# Minibinder substitutions against a CggR DNA-binding domain protein

The target is a protein from Euryarchaeota annotated as containing a CggR N-terminal DNA-binding domain, and the sequence used may cover only one domain. Its binding site is mostly helical, with a short stretch of strand and loop alongside.

Target sequence: MIEKVRSEIELMQRHIEVLRTVVAHQPIGIMKLSELLDLPFHRIRYSLRVLEQMGYIRASSSGAVATEQAQDLLANLNTELEAMEKLLESMKQE

Starting binder, 92 residues: GLSPEEIEEALELAAAALAKEEEEVDDEDDEEGESIEEFVADLRQLARAYRAGTIDLTELISWFGSEEDLERFVAIAREYAREHGLADDDDD

Modelled complex:
Amino acid sequence: MIEKVRSEIELMQRHIEVLRTVVAHQPIGIMKLSELLDLPFHRIRYSLRVLEQMGYIRASSSGAVATEQAQDLLANLNTELEAMEKLLESMKQE
Amino acid sequence: GLSPEEIEEALELAAAALAKEEEEVDDEDDEEGESIEEFVADLRQLARAYRAGTIDLTELISWFGSEEDLERFVAIAREYAREHGLADDDDD
């Protein structure tokens, strides 16, 4: 249970980091993403696939570009993360 | 530039090198779909689509970002394949 949730949070962290990098550097491909984030190609490729499937990026002739849905996600992200932090704090005993 | 044959060969070499590395790690299917096996399949499919003419060079380049980045990938793929004993120079 806890190990799986931790893995999901770590994966989400990577997807968000990839997405922010796309927003900042778009259009961008796997070579530059791998270099900027110091991640292997297969992890970058997987994150791009997930982000594309969710509608946060799309392909272009010069690499990945972010969509309006990505802007909406990132604009609301801090609020969602704060809600999650409160849930996690409530689990601590003492 | 790189010829179509060099690009196709580099994609296949990268796929083969990564497949060999995955075999050594003995990784089971990952529920997250993050496995090297999925990337290997993607590279092989990309090579086949390019060879079949289903995608053109511009579409292939967009995967990597630019023609310069594609050339860099080709160089990395060749070195990676050599490290895994797959880049046979044929010394004829």

The site has a hydrophobic patch (Ile30, Met31, Phe41), a largely basic face (Arg14, His42, Arg43, Arg45, Tyr46, Arg49) and a serine-rich loop (Ser60 to Gly63). All structures and binding changes here are computed predictions, not laboratory measurements.

Substitutions always refer to the binder. Each design is built on, and compared with, the incumbent, meaning the best design up to that point.

## p.Ala14Met and p.Ile36Lys

Binder Ala14, in helix 1, has no steady contact with the target, while Ile36, in helix 2, lies against target His42. The design ranks better and becomes the incumbent. Met14 now reaches target Phe41, and Lys36 keeps the His42 contact. Extra hydrophobic packing is a plausible reason, but neither substitution is tested alone.

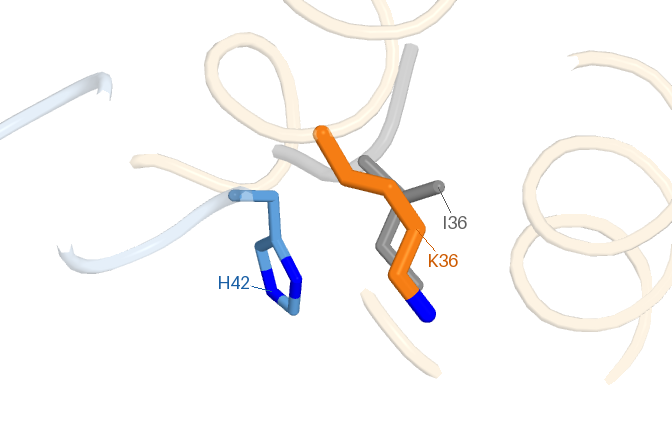
Close-up of p.Ile36Lys beside target His42, with the old side chain gray, the new one orange and target residues blue. Each close-up shows one of several predicted models, with close polar atoms joined by dashes; the text counts only contacts that most of the models share.

## p.Lys36Ala and p.Phe73Ala

Binder Lys36 rests on target His42, and Phe73, in helix 4, sits against target Met31 and Phe41. Predicted affinity falls sharply, and the binder can no longer be placed reliably. Alanine removes most of both side chains, probably leaving gaps, though the share of each is unknown.

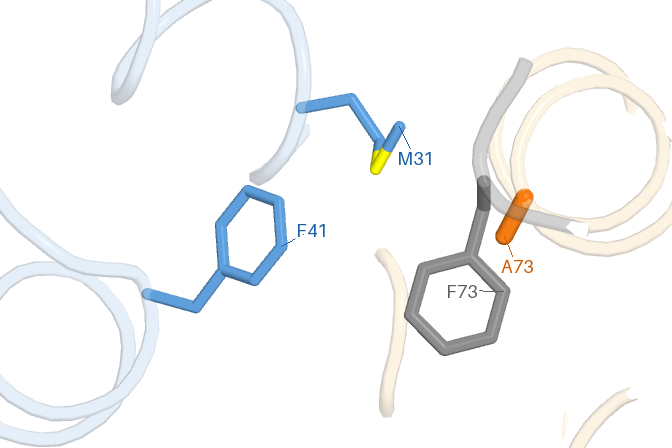
Position 73 in p.Phe73Ala, with target Met31 and Phe41.

## p.Ser62Tyr and p.Phe64Met

In binder helix 3, Ser62 touches target Ser61, and Phe64 covers target Ile30 and Met31. This pair ranks worse. Tyr62 lies against target Ala59, Gly63 and Ala64, while Met64 keeps Met31 but loses Ile30. Thinner coverage of the hydrophobic patch, extra bulk at the loop, or both may be responsible.

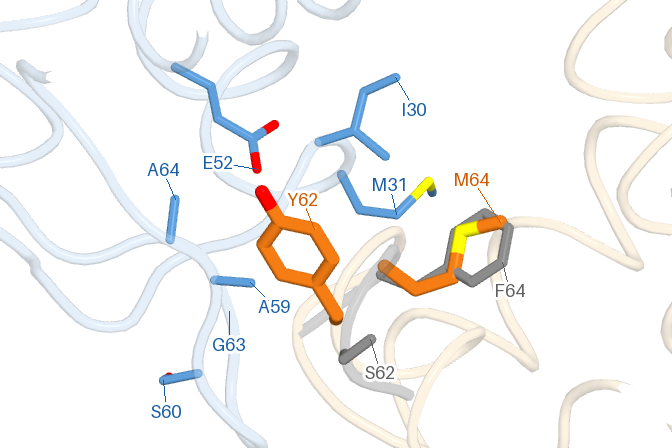
p.Ser62Tyr and p.Phe64Met near target Ile30, Met31, Ala59, Gly63 and Ala64.

## p.Asp42Gln, p.Asp69Thr and p.Arg72Lys

Binder Asp42, in helix 2, forms salt bridges with target Arg45 and Arg49. In helix 4, Asp69 touches target Met31 and pairs with Lys32, while Arg72 pairs with target Glu35 and lies near the like-charged Lys32. The design ranks far worse, with no dependable binding pose. Removing both acids from beside basic target residues is a likely cause, although a cost from Lys72 cannot be excluded.

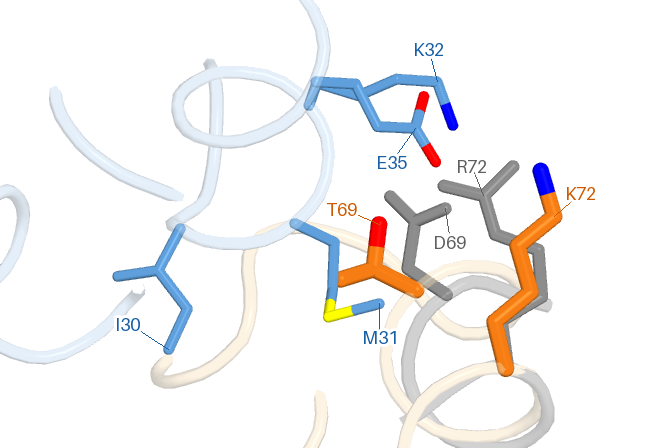
p.Arg72Lys and p.Asp69Thr overlaid on the incumbent's pose, with target Ile30, Met31, Lys32 and Glu35.

## p.Gly65Ala

Binder Gly65, in the loop after helix 3, only grazes target Gly29 and Ser62. With alanine there, predicted affinity falls. Ala65 has no steady target contact, but so small a loss explains little. The loop may need a backbone shape that glycine adopts more easily.

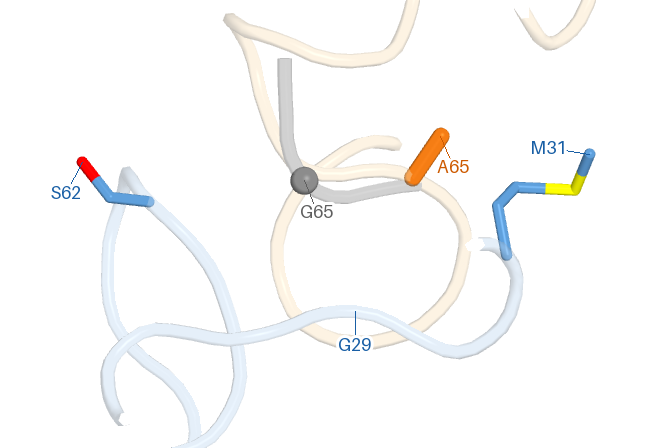
p.Gly65Ala with target Gly29, Met31 and Ser62.

## p.Ile61Asn

Binder Ile61, in helix 3, just brushes target Ser61. Predicted affinity rises, and Asn61 is carried forward. The asparagine lightly touches target Ser61, Ser62 and Gly63. A polar amide may suit this serine-rich loop better than a hydrocarbon side chain, though such faint contacts do not establish the reason.

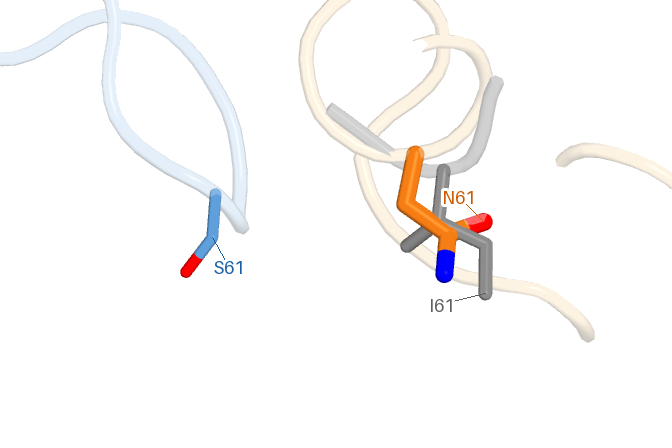
p.Ile61Asn next to target Ser61.

## p.Glu32Gln, p.Phe39Tyr and p.Phe73Leu

In binder helix 2, Glu32 pairs with target Arg14 and rests on Arg43, while Phe39 nestles among target Ile30, Phe41, His42 and Arg45. Binder Phe73 contacts target Met31 and Phe41. Together the substitutions rank far worse, and the binder's position becomes uncertain. They remove a charge, add a hydroxyl in a tightly surrounded spot and shrink a hydrophobic side chain, any of which could hurt.

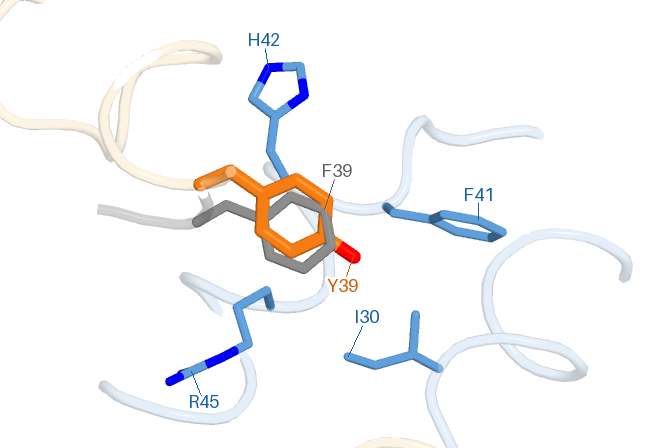
p.Phe39Tyr among target Ile30, Phe41, His42 and Arg45.

## p.Ser35Gln

Binder Ser35, in helix 2, sits against target Tyr46. The glutamine design ranks better and takes over as the incumbent. Gln35 keeps Tyr46 and adds a hydrogen bond to target Arg14, probably thanks to its longer reach.

Other contacts shift too, and may contribute. Binder Glu32 gives up its Arg14 salt bridge for packing and a hydrogen bond with target His42. Binder Ser62 trades its contact with target Ser61 for a hydrogen bond to the target Ser60 backbone.

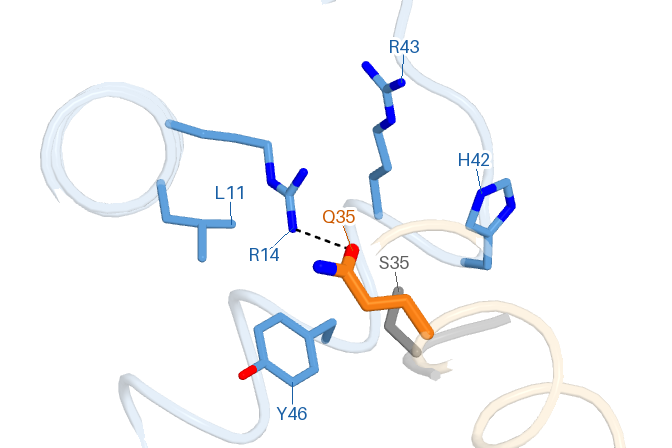
p.Ser35Gln with target Leu11, Arg14, His42, Arg43 and Tyr46.

## p.Glu32Ala, p.Phe64Leu and p.Gly65Ala

Binder Glu32 now hydrogen-bonds to target His42 and forms a salt bridge with Arg43. Binder Phe64 spans target Ile30 and Met31, and Gly65 skims target Gly29 and Ser62. The fall in predicted affinity is large. Ala32 hardly reaches its former partners, Leu64 retains only Ile30, and Ala65 makes just faint contacts. Since p.Gly65Ala ranks worse even alone, the lost polar bonds and packing probably compound its cost.

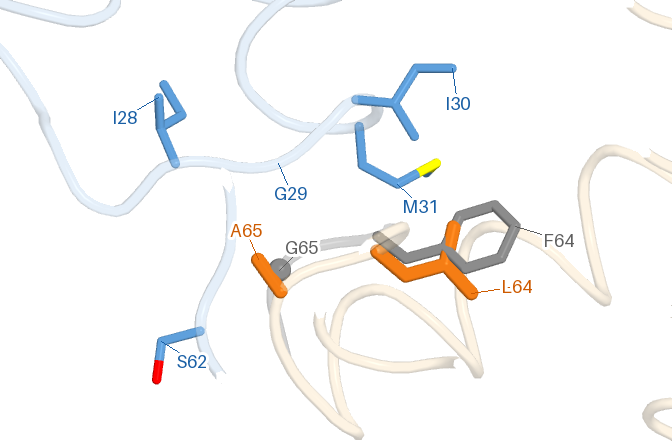
p.Phe64Leu and p.Gly65Ala with target Ile28, Gly29, Ile30, Met31 and Ser62.

## p.Asp42Tyr

Binder Asp42 balances the charges of target Arg45 and Arg49. Tyrosine in its place ranks worse. The ring lies against Arg45, but the salt bridges are gone, as are the binder's Ser62 bond to target Ser60 and its Trp63 contact with target Ile30. These arginines appear to favor an acid, consistent with the earlier design containing Gln42.

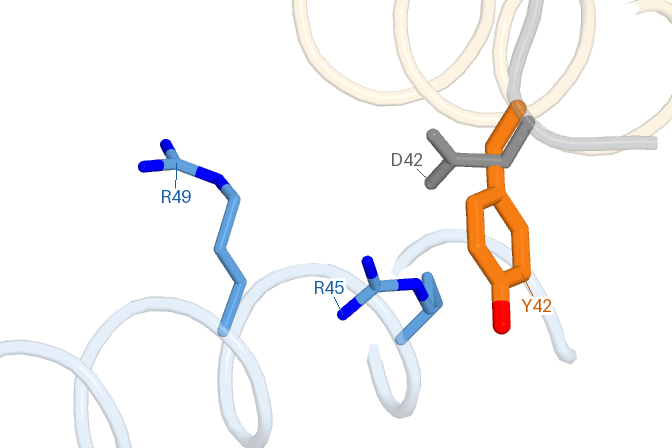
p.Asp42Tyr facing target Arg45 and Arg49.

## p.Glu38Trp

Binder Glu38, in helix 2, touches target Tyr46 and forms a salt bridge with Arg49. Predicted affinity falls with this substitution. Trp38 rests on Arg49 without pairing with its charge. Binder Phe39 also loses target Ile30, and binder Ser62 loses its hydrogen bond, suggesting that the bulky ring disturbs the fit beyond its own position.

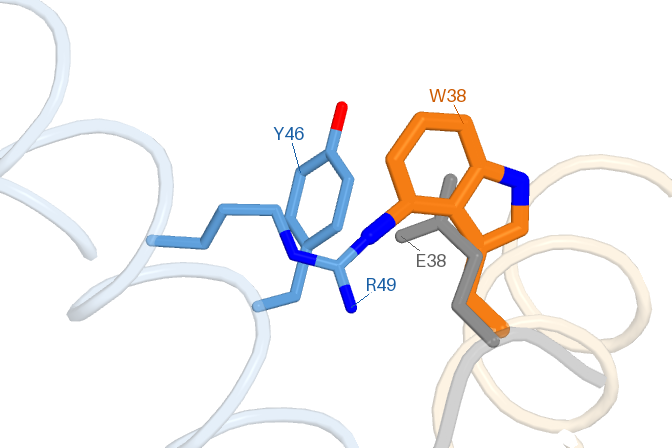
p.Glu38Trp beside target Tyr46 and Arg49.

## p.Lys36Tyr, p.Phe64Leu and p.Ile76Asn

Binder Lys36 contacts target His42, Phe64 contacts target Ile30 and Met31, and Ile76, in helix 4, contacts target Phe41. The resulting design ranks far worse. Tyr36 keeps His42, but Leu64 again misses Met31, and Asn76 only skims Met31 and Phe41. Binder Phe73 loses Phe41, and the binder's Ser62 hydrogen bond disappears. Poorer coverage of the hydrophobic patch is the likeliest explanation.

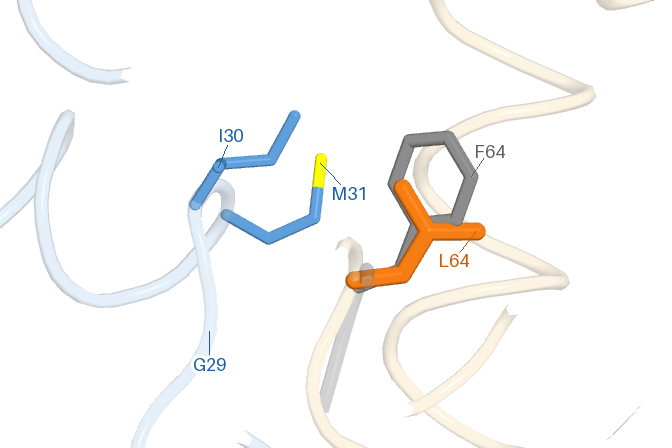
p.Phe64Leu with target Gly29, Ile30 and Met31.

## p.Glu32Ser, p.Phe39Ile and p.Asp69Trp

Binder Glu32 engages target His42 and Arg43, Phe39 sits where the hydrophobic patch meets the basic face, and Asp69 lies by target Met31 and Lys32. Predicted affinity falls steeply, and no trustworthy pose emerges. Losing the acids and the central aromatic ring could each contribute, as could the bulk of tryptophan.

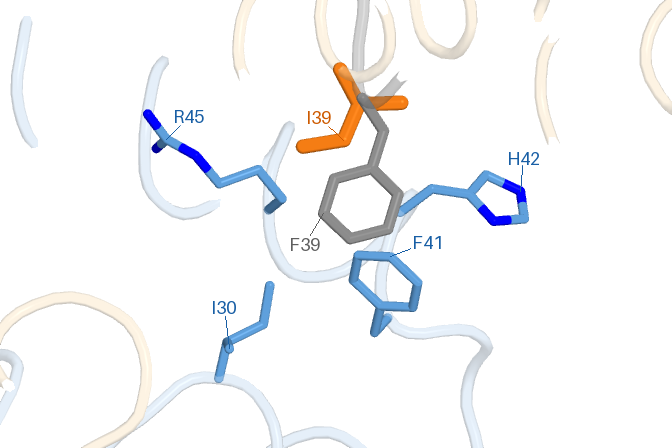
p.Phe39Ile amid target Ile30, Phe41, His42 and Arg45.

## p.Glu31Thr

Binder Glu31, in helix 2, makes only glancing contact with target Ser7 and Leu11. The design ranks about the same, so the incumbent stays. Thr31 settles against Leu11 without evident benefit, which suggests a tolerant position at the edge of the interface.

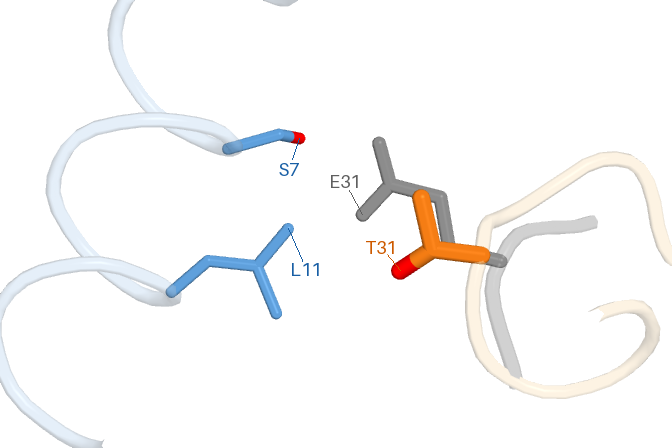
p.Glu31Thr near target Ser7 and Leu11.

## p.Glu32Asp, p.Tyr80Arg and p.Ala87Pro

Binder Glu32 bonds with target His42 and Arg43. Neither Tyr80, in helix 4, nor Ala87, in the loop beyond it, touches the target steadily. Predicted affinity rises, and all three substitutions are carried forward. Asp32 preserves the packing, hydrogen bond and salt bridge, while Arg80 and Pro87 still make no steady contact. The contacts therefore do not explain the gain, and no single substitution can be credited.

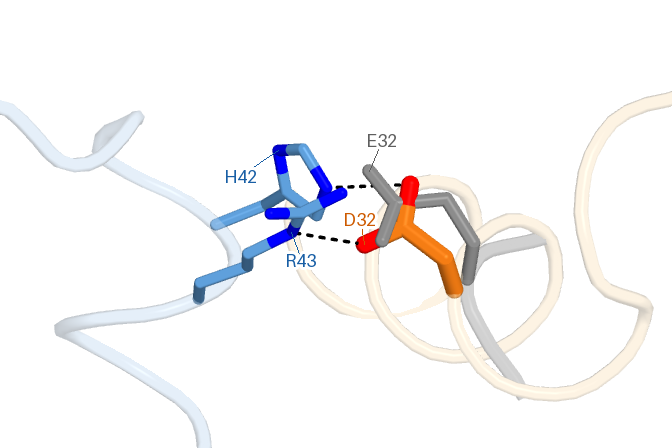
p.Glu32Asp with target His42 and Arg43.

## p.Glu38Leu and p.Thr58Asp

Binder Glu38 lies along target Arg49 and pairs with its charge, while Thr58, in helix 3, grazes target Ser61. Predicted affinity is essentially unchanged, and the incumbent remains. Leu38 leans on target Tyr46 instead, Asp58 still grazes Ser61, and binder Ser62 loses its hydrogen bond. Neither that bond nor the position 38 salt bridge seems indispensable. Tryptophan's earlier cost may thus owe more to size than to lost charge, although Asp58 could be compensating here.

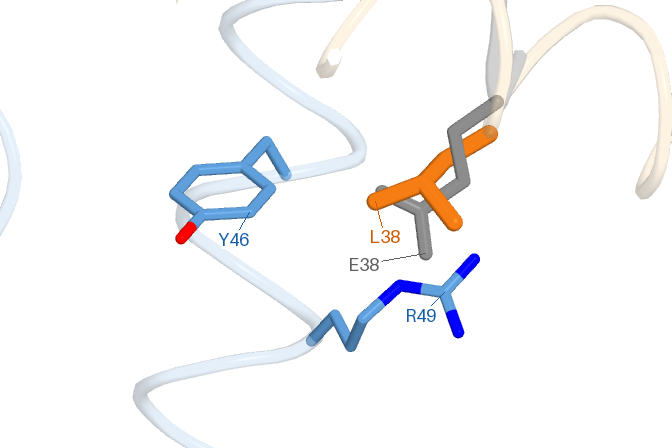
p.Glu38Leu beside target Tyr46 and Arg49.

## p.Gln35Leu, p.Ser62Asn and p.Phe73Tyr

Binder Gln35 bonds to target Arg14 and rests on Tyr46, Ser62 bonds to the target Ser60 backbone, and Phe73 contacts target Met31 and Phe41. This combination ranks far worse. Leu35 keeps Tyr46 but cannot hydrogen-bond to Arg14. Asn62 keeps its bond and adds target Ala59, Tyr73 retains its partners, and binder Arg72 gains target Met31. The missing Arg14 bond and a hydroxyl at the hydrophobic patch are possible causes, but the contacts hardly account for so large a drop.

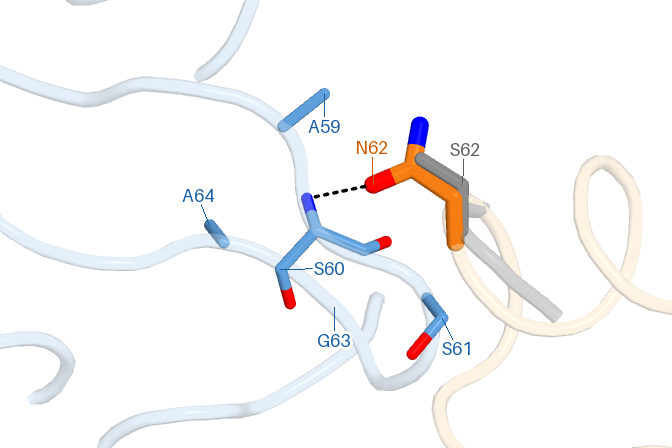
p.Ser62Asn with target Ala59, Ser60, Ser61, Gly63 and Ala64.

## The overall best design

The best design carries p.Ala14Met, p.Glu32Asp, p.Ser35Gln, p.Ile36Lys, p.Ile61Asn, p.Tyr80Arg and p.Ala87Pro. It ranks far better than the starting binder, and its interface is predicted with confidence.

Final sequence: GLSPEEIEEALELMAAALAKEEEEVDDEDDEDGEQKEEFVADLRQLARAYRAGTIDLTELNSWFGSEEDLERFVAIARERAREHGLPDDDDD

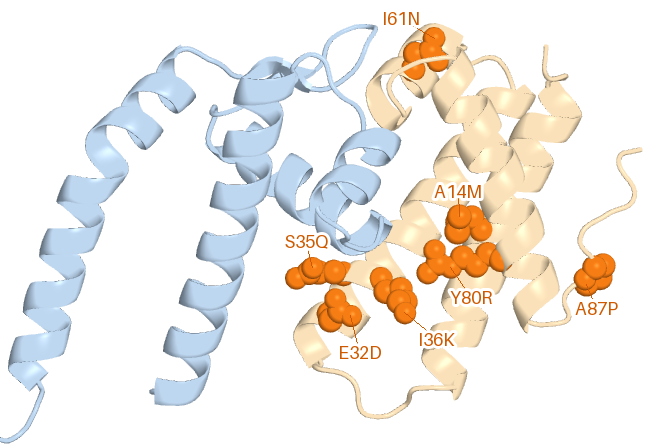
The whole final complex, with the target pale blue, the binder pale orange and side chains that differ from the start as orange spheres.

## What this target wants from a binder

The predictions favor thorough hydrophobic coverage of target Ile30, Met31 and Phe41, supplied by binder Phe39, Trp63, Phe64, Phe73 and Ile76, with Met14 joining in. Every design that replaces one of these phenylalanines ranks worse, though always alongside other substitutions.

Around that patch, they favor complementary charges: binder Asp42 near target Arg45 and Arg49, an acid at binder position 32 for target His42 and Arg43, and binder Asp69 and Arg72 opposite target Lys32 and Glu35. Of these, only Asp42 is tested alone. Single substitutions also support glutamine at binder position 35, reaching target Arg14, and asparagine at 61, beside the serine-rich loop. Binder positions 31 and 38 allow some variation.

The predictions argue against tyrosine at binder position 42, tryptophan at 38 and alanine in place of Gly65. They also disfavor combinations that strip acids from the interface or put smaller or more polar side chains against the hydrophobic patch.